User: What is the target, and where does the antibody sit?

Reply: It is a green plant protein containing the C-terminal domain of an M1 alanyl aminopeptidase. The site spans two helical stretches and an adjoining loop.

User: Here is the target: MTLHMSIHRQTAVYSLIGGFCGSPVNFHAKDGSGYNFLGEIVLQLDKINPQVASRMVSAFSRWRRFDESRQKLAKAQLEKIISANGLSENVFEIASKSLAV

And the starting Fv: VH: DVQLQESGPSLVKPSQTLSLTCSVTGDSVRYNQWSWIRKFPGNRLEYMGYVYLLGFTYYNPSLKSRISITRDTSKNQYYLDLNSVTTEDTATYYCANSSMEYWGQGTLVTVSA VL: DIVLTQSPATLSVTPGNSVSLSCRASQSVGKRVHWYQQKSHESPRLLIKFASELVSGIPSRFSGSGSGTDFTLSINSVETEDFGMYFCQQRSPDPLTFGGGTKLEIK

In silico complex, binder last:
């Protein structure tokens, strides 16, 4: 899939992702599927617009405030994101700061 | 525990397509990036590319349109196809997970008439 | 493409001595460098992530340092099992690239 998006389509994607992250039922799904979904979106957007991708990954920045089971799942997703091949410096900085103490 | 294993022919003739399979256990090829790397005689390592979510791919420009990386999530496998090979494609081929912490054992593919 | 230059190409050492292996990038890669060990007939083994993070299960005699363009892998008190090839790898931008390697051999 080659993602060539206009500014208006990028804004619509941001709104949809923002709505997802603001939905506790979806983003904080018990099995971690919401975190996995956001992580995959971050990696796809990182190829197109790293600044947008870094904003999306910031949904994990307060992972230490989640309950214990979700902390483990969110941390694991951040570790997968930071390990991705060709990850932009923008996403790397946010993800690594989120993992740091 | 993630394990990867390459399989495929050890000898391919020039101009043919080199096709390899990576079988994965302990993790799903549906998520994250799954890579191919090769090591030439003389210890030079070359990153070839990866596949990830929805079959999206990245390919090293050095391979141009000759490379295709695909996956089958039902078999938990992913594949390398390298078209129009020459003797310069003789190498040991590895599959690896996203972090490259886990590698397959490697399979030597010789391209020879 | 980012070129990683490893030096020396070959390093001969007596077990028990300490060594440092150099990796220099053609442009800044921040801390996005990994180090691998590869012994004969084996696949690469990840030692160090992100310039300095020791991978679980790797002996503490291995350590990494550096950022930007200059990176070092250090082995304190080399053991006989440490002989083999060592590669650095930059993790961004794509394409990922490896250094040419340093061969660590017994003196």
């Amino acid at each position: 899939m080659t993602l060539h998006m206009s500014i208006h389509r990028q804004t619509a994607v941001y709104s949809l992702i923002g709505g997802f992250c603001g939905s506790p039922v979806n983003f904080h799904a018990k099995d971690g599927s919401g975190y996995n979904f956001l992580g995959e979106i971050v990696l796809q957007l990182d190829k197109i617009n790293p600044q947008v991708a870094s904003r999306m990954v910031s949904a994990f920045s307060r992972w230490r405030r989640f309950d214990e089971s979700r902390q483990k799942l969110a941390k694991a997703q951040l570790e997968k994101i930071i390990s991705a091949n060709g990850l932009s410096e923008n996403v790397f900085e946010i993800a690594s700061k989120s993992l740091a103490v | 525990d993630v394990q990867l294993q390459e399989s495929g022919p050890s000898l391919v003739k020039p101009s043919q397509t080199l096709s390899l399979t990576c079988s994965v256990t302990g993790d799903s090829v549906r998520y994250n990036q799954w890579s191919w790397i090769r090591k030439f005689p003389g210890n030079r390592l070359e990153y070839m590319g990866y596949v990830y979510l929805l079959g999206f791919t990245y390919y090293n420009p050095s391979l141009k349109s000759r490379i295709s990386i695909t996956r089958d999530t039902s078999k938990n496998q992913y594949y390398l196809d390298l078209n129009s090979v020459t003797t310069e494609d003789t190498a040991t081929y590895y599959c690896a997970n996203s972090s490259m912490e886990y590698w397959g054992q490697g399979t030597l593919v010789t391209v020879s008439a | 493409d980012i070129v990683l230059t490893q030096s020396p190409a070959t390093l001969s050492v007596t077990p028990g001595n300490s060594v440092s292996l150099s990796c220099r990038a053609s442009q800044s890669v921040g801390k996005r460098v990994h180090w691998y060990q590869q012994k004969s007939h084996e696949s690469p083994r990840l030692l160090i992530k992100f310039a300095s993070e020791l991978v679980s299960g790797i002996p503490s005699r291995f350590s990494g340092s550096g950022s930007g363009t200059d990176f070092t892998l250090s082995i304190n008190s080399v053991e006989t099992e440490d002989f083999g090839m060592y590669f650095c790898q930059q993790r961004s931008p794509d394409p990922l690239t490896f250094g040419g390697g340093t061969k660590l051999e017994i003196k």

How should I read the comparisons?

Reply: Structures and binding outcomes alike are computed, not measured. Each variant is compared with the parent, the best design so far. Antibody residues carry HC (heavy chain) or LC (light chain), numbered sequentially along each; unprefixed residues are the target's.

User: What happens with LC R91K and LC D94S?

Reply: Computed binding holds level, so the parent stays. Lysine preserves arginine's hydrogen bonds to S83, N85 and G86. Serine gives up the K47 salt bridge, perhaps offset by new HC Y52 contacts with E40.

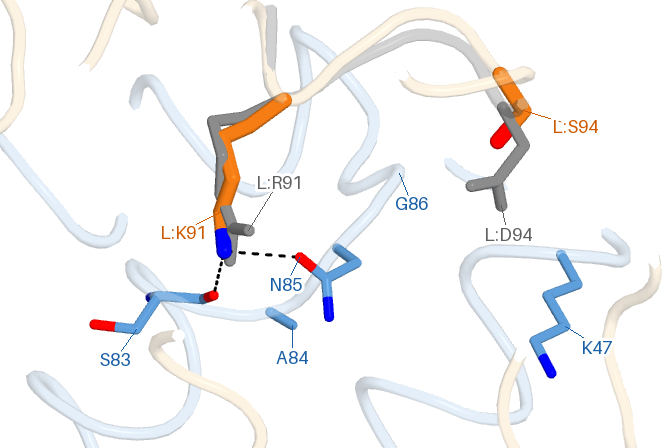
LC R91K and LC D94S near K47 and S83–G86, with old side chains gray, new ones orange and target residues blue. The close-ups each come from a single predicted structure, whose polar contacts are dashed; only those that persist from model to model count as bonds in the text.

User: And LC K31I with LC D94E?

Reply: The pair outperforms in silico and becomes the parent. Isoleucine meets F92, whereas lysine had no steady partner. The longer glutamate keeps the K47 salt bridge and also reaches G86. Either could explain the gain.

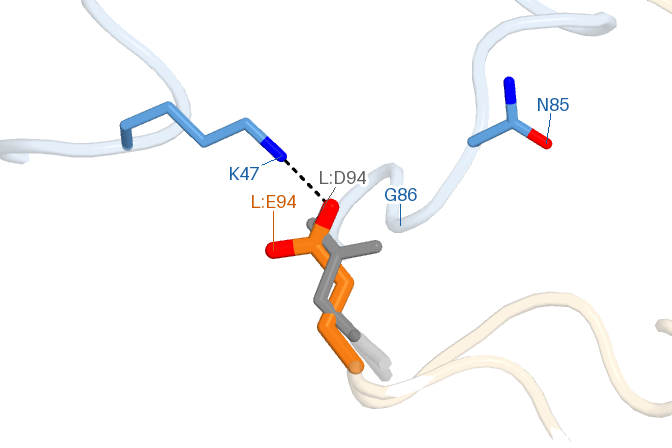
LC D94E with K47, N85 and G86.

User: How about HC Y50T and LC F50G?

Reply: Computed binding drops sharply, leaving no reliable pose. In the parent, HC Y50 hydrogen-bonds to K47 and rests against N85, while LC F50 covers I82 and F92. Removing both rings probably strips away too much contact.

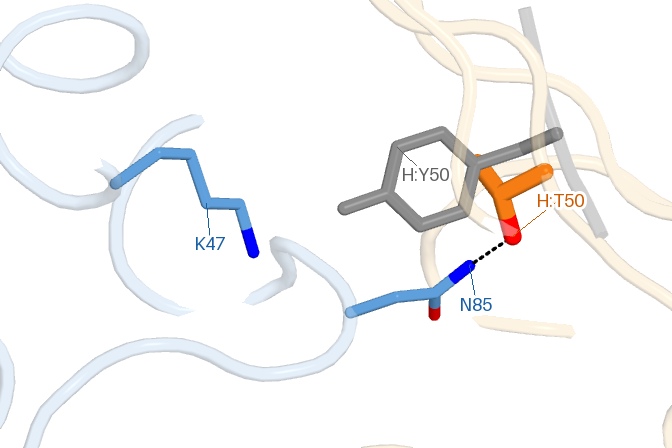
HC Y50T with K47 and N85.

User: What about HC N32G, HC S99Q and LC I31F?

Reply: This variant is predicted to bind worse. Glycine gains a backbone hydrogen bond to E40 and glutamine leans on S83, but phenylalanine loses isoleucine's contact with F92, one possible cause.

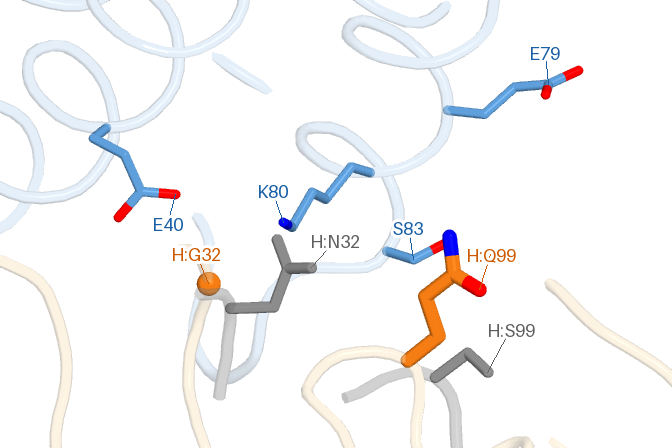
HC N32G and HC S99Q among E40, E79, K80 and S83.

User: Suppose we take HC S98G, LC R91N and LC L96V?

Reply: Computed binding goes up, and all three carry forward. Each keeps its contacts: glycine's backbone bonds to N85, valine touches N85, and asparagine bonds to S83, N85 and G86. Smaller residues may fit this loop more easily, though the contacts leave the gain largely unexplained.

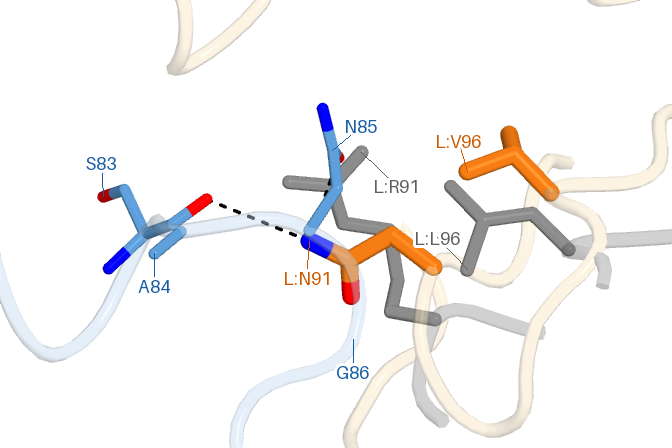
LC R91N and LC L96V beside S83–G86.

User: What does HC Y52S do?

Reply: It makes little difference in silico, and tyrosine stays. The ring only grazes K47 in this parent, and serine only brushes E40 and Q44, so little seems to depend on it here.

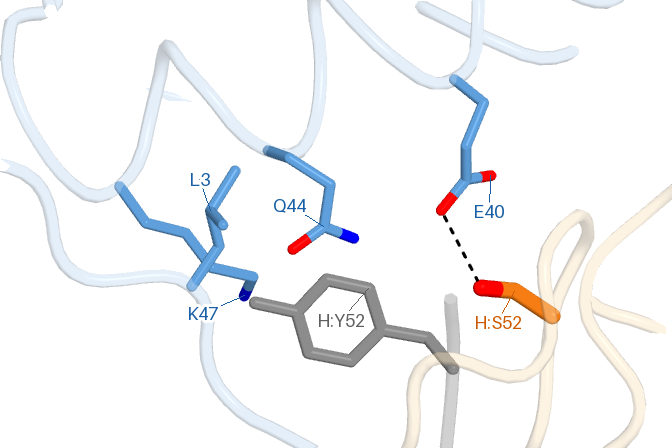
HC Y52S near L3, E40, Q44 and K47.

User: And HC Y31N with HC F56S?

Reply: Predicted binding is about the same, so neither is kept. Asparagine trades tyrosine's contact with E40 for a backbone hydrogen bond to K80. Serine gives up the ring's contacts with M1 and L3, suggesting they are dispensable.

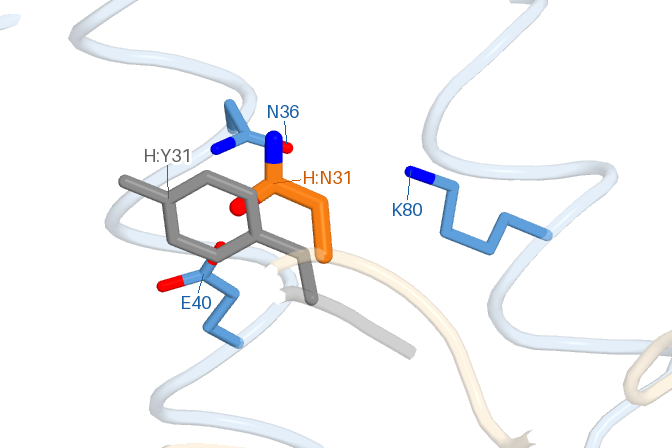
HC Y31N with N36, E40 and K80.

User: How do HC Q33D, HC F56L and LC R32Y fare?

Reply: They underperform badly in silico, with no dependable pose. The parent's HC Q33 hydrogen-bonds to N85, and its LC R32 bonds to the L87 backbone, pairs with E89 and lies against F92. Aspartate is shorter and tyrosine uncharged, so those swaps seem likelier causes than leucine beside M1.

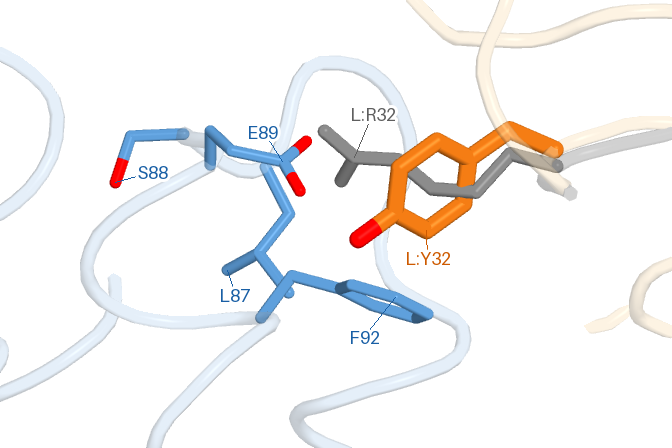
LC R32Y near L87, S88, E89 and F92, with the variant laid onto the parent's pose.

User: What about HC Y31L and HC Y50R?

Reply: Computed binding goes down. Arginine still reaches N85, but replaces the hydrogen bond to K47 with a nearby positive charge, which probably repels it. Leucine also loosens the contact with E40.

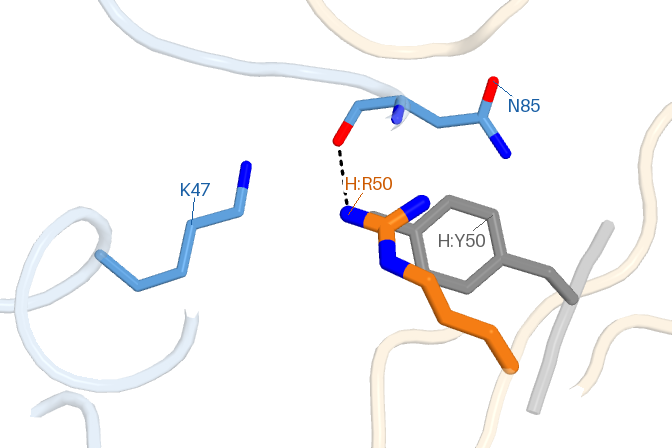
HC Y50R with K47 and N85.

User: And HC Y50W alone?

Reply: It is predicted to bind worse. Tryptophan lies against K47 but loses both the hydrogen bond and the N85 contact. This isolated change suggests that tyrosine's hydroxyl and shape matter beyond simply being aromatic.

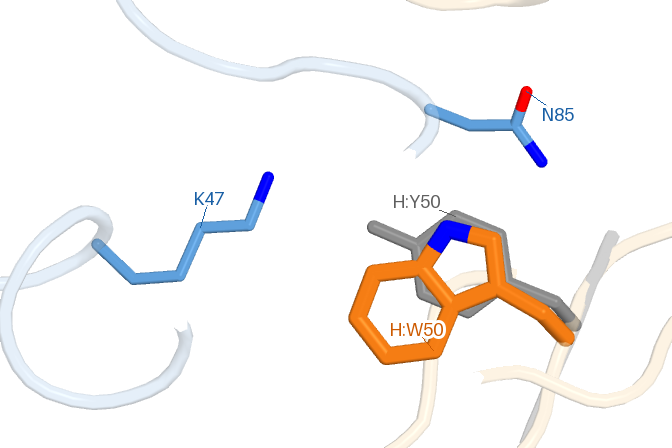
HC Y50W with K47 and N85.

User: What comes of HC L54F and HC S99G?

Reply: Computed binding barely moves, and the parent stands. Phenylalanine makes fuller contact with Q44 than leucine, without evident benefit. Glycine, like serine, only skims S83.

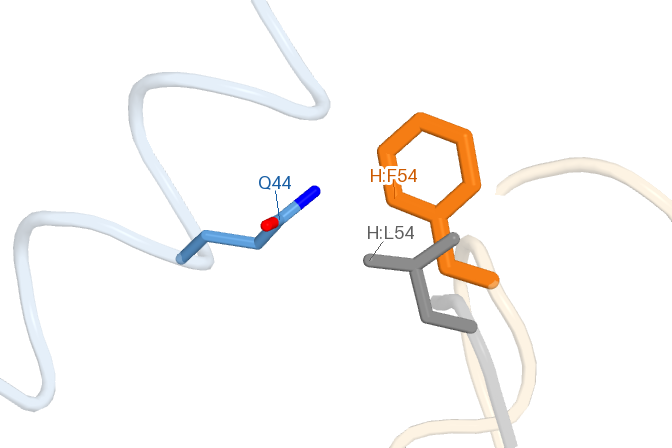
HC L54F beside Q44.

User: And HC F56G with HC S99A?

Reply: This pair is predicted to bind better and becomes the parent. Glycine abandons M1 and L3, while alanine remains at the fringe of S83. No new contact accounts for the gain.

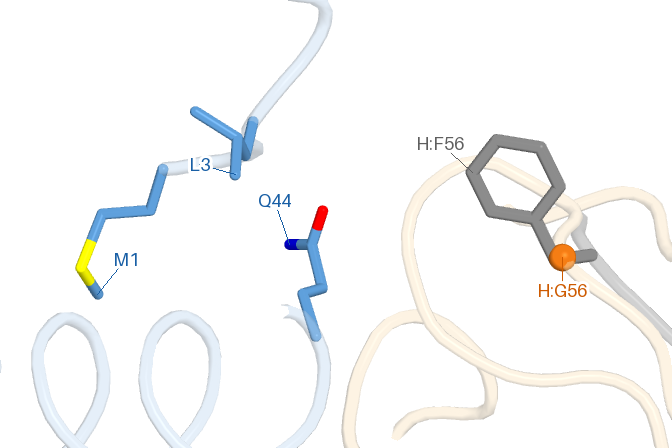
HC F56G near M1, L3 and Q44.

User: What about HC L54D, HC A99L and LC N91S?

Reply: Computed binding falls a long way. Serine keeps the backbone bond to G86 but loses those to S83 and N85, which arginine, lysine and asparagine all make; it may be too short. Leucine now presses against S83 and aspartate hardly meets Q44, and either could contribute.

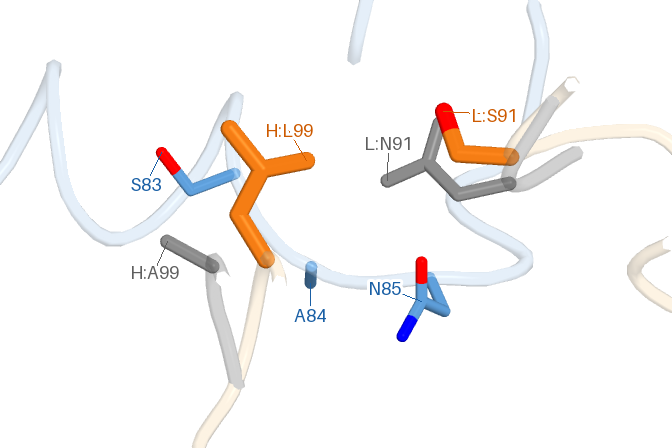
LC N91S and HC A99L beside S83, A84 and N85.

User: How about HC Y31R, HC L54V and LC F50W?

Reply: The variant is far worse in silico. Arginine loosens contact with E40, and valine touches M1. Tryptophan still covers I82 and F92, but LC N91 loses its bonds to S83 and N85, as does HC Y47 to N85. The larger ring may disturb the fit around the loop.

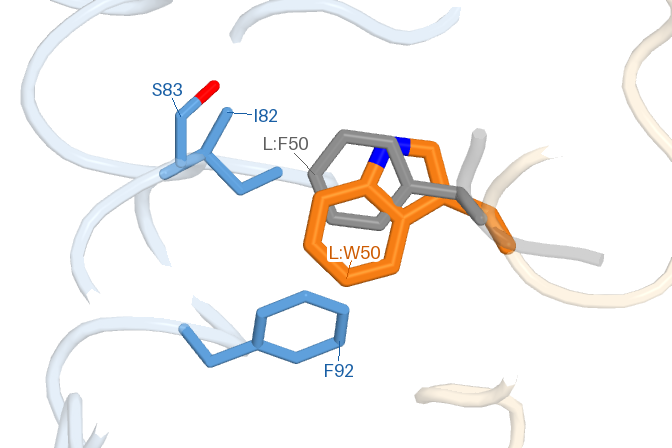
LC F50W with I82, S83 and F92.

User: What does HC L53A do?

Reply: Computed binding rises, and alanine is kept. It gives up leucine's contact with L43, retains E40 and Q44, and adds a backbone hydrogen bond to Q44. HC Y52 now reaches L43, HC Y31 meets N36, and HC N32 bonds to Q77. Less bulk probably lets these loops settle closer.

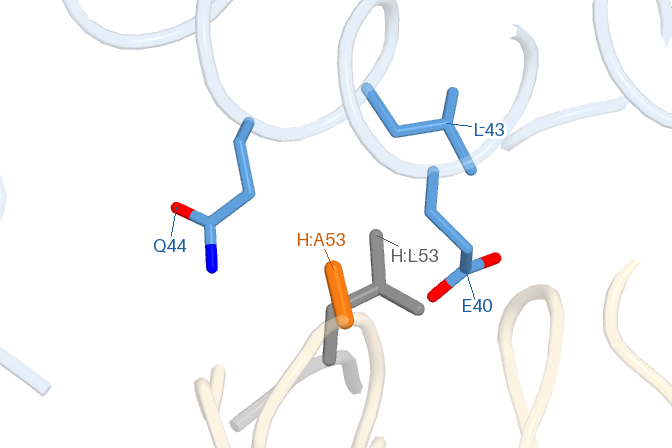
HC L53A against E40, L43 and Q44.

User: And HC Y52F, HC G55F and HC G98A?

Reply: Together they underperform in silico. HC F52 keeps L43 and Q44 but loses K47, HC F55 finds no steady partner, and alanine retains the backbone bond to N85. HC Y47 and HC Y50 lose hydrogen bonds to N85, possibly through crowding, though no single change can be blamed.

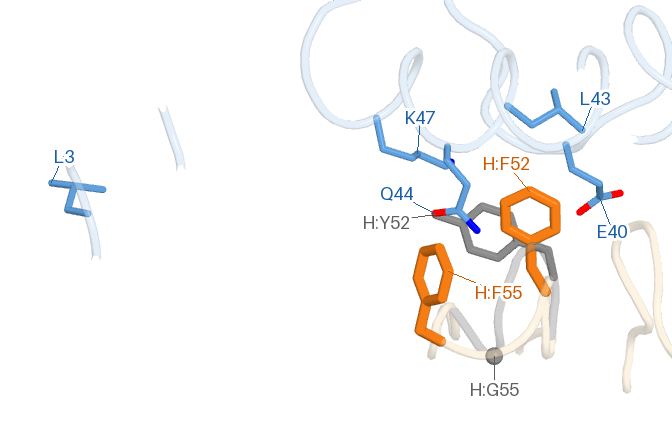
HC Y52F and HC G55F near L3, E40, L43, Q44 and K47.

User: Which design comes out best overall?

Reply: The HC L53A variant, which also carries HC F56G, HC S98G, HC S99A, LC K31I, LC R91N, LC D94E and LC L96V. It is predicted to bind far better than the start, with a confidently modelled interface.

Its sequence: VH: DVQLQESGPSLVKPSQTLSLTCSVTGDSVRYNQWSWIRKFPGNRLEYMGYVYALGGTYYNPSLKSRISITRDTSKNQYYLDLNSVTTEDTATYYCANGAMEYWGQGTLVTVSA VL: DIVLTQSPATLSVTPGNSVSLSCRASQSVGIRVHWYQQKSHESPRLLIKFASELVSGIPSRFSGSGSGTDFTLSINSVETEDFGMYFCQQNSPEPVTFGGGTKLEIK

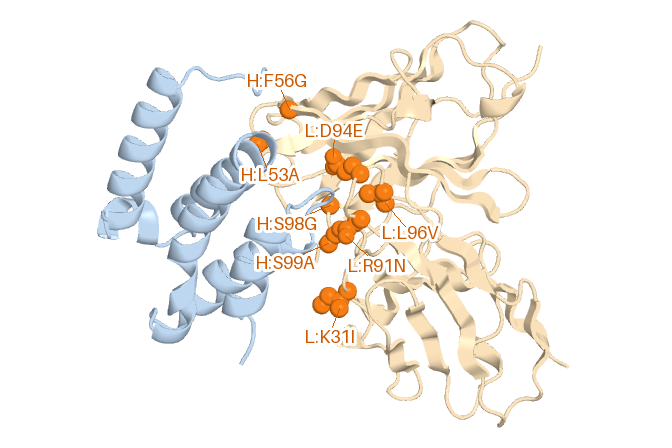
The whole complex, with the target pale blue, the antibody pale orange and side chains that differ from the start as orange spheres.

User: So what does this target want from a binder?

Reply: The predictions favor hydrogen bonds around N85 and its loop, from glutamine at HC 33, tyrosines at HC 47 and HC 50, and asparagine or a longer donor at LC 91. K47 suits the HC Y50 hydroxyl, with glutamate at LC 94 helpful perhaps but not clearly required. The I82 and F92 patch suits hydrophobic LC F50 and LC I31, with LC R32 alongside pairing with E89.

They also favor small residues at HC 53, 56, 98 and 99, although only alanine at HC 53 is shown to help on its own. They disfavor tryptophan at HC 50 and, less certainly because other changes come along, positive charge beside K47, a larger ring at LC 50, and swaps that break the hydrogen bonds around N85.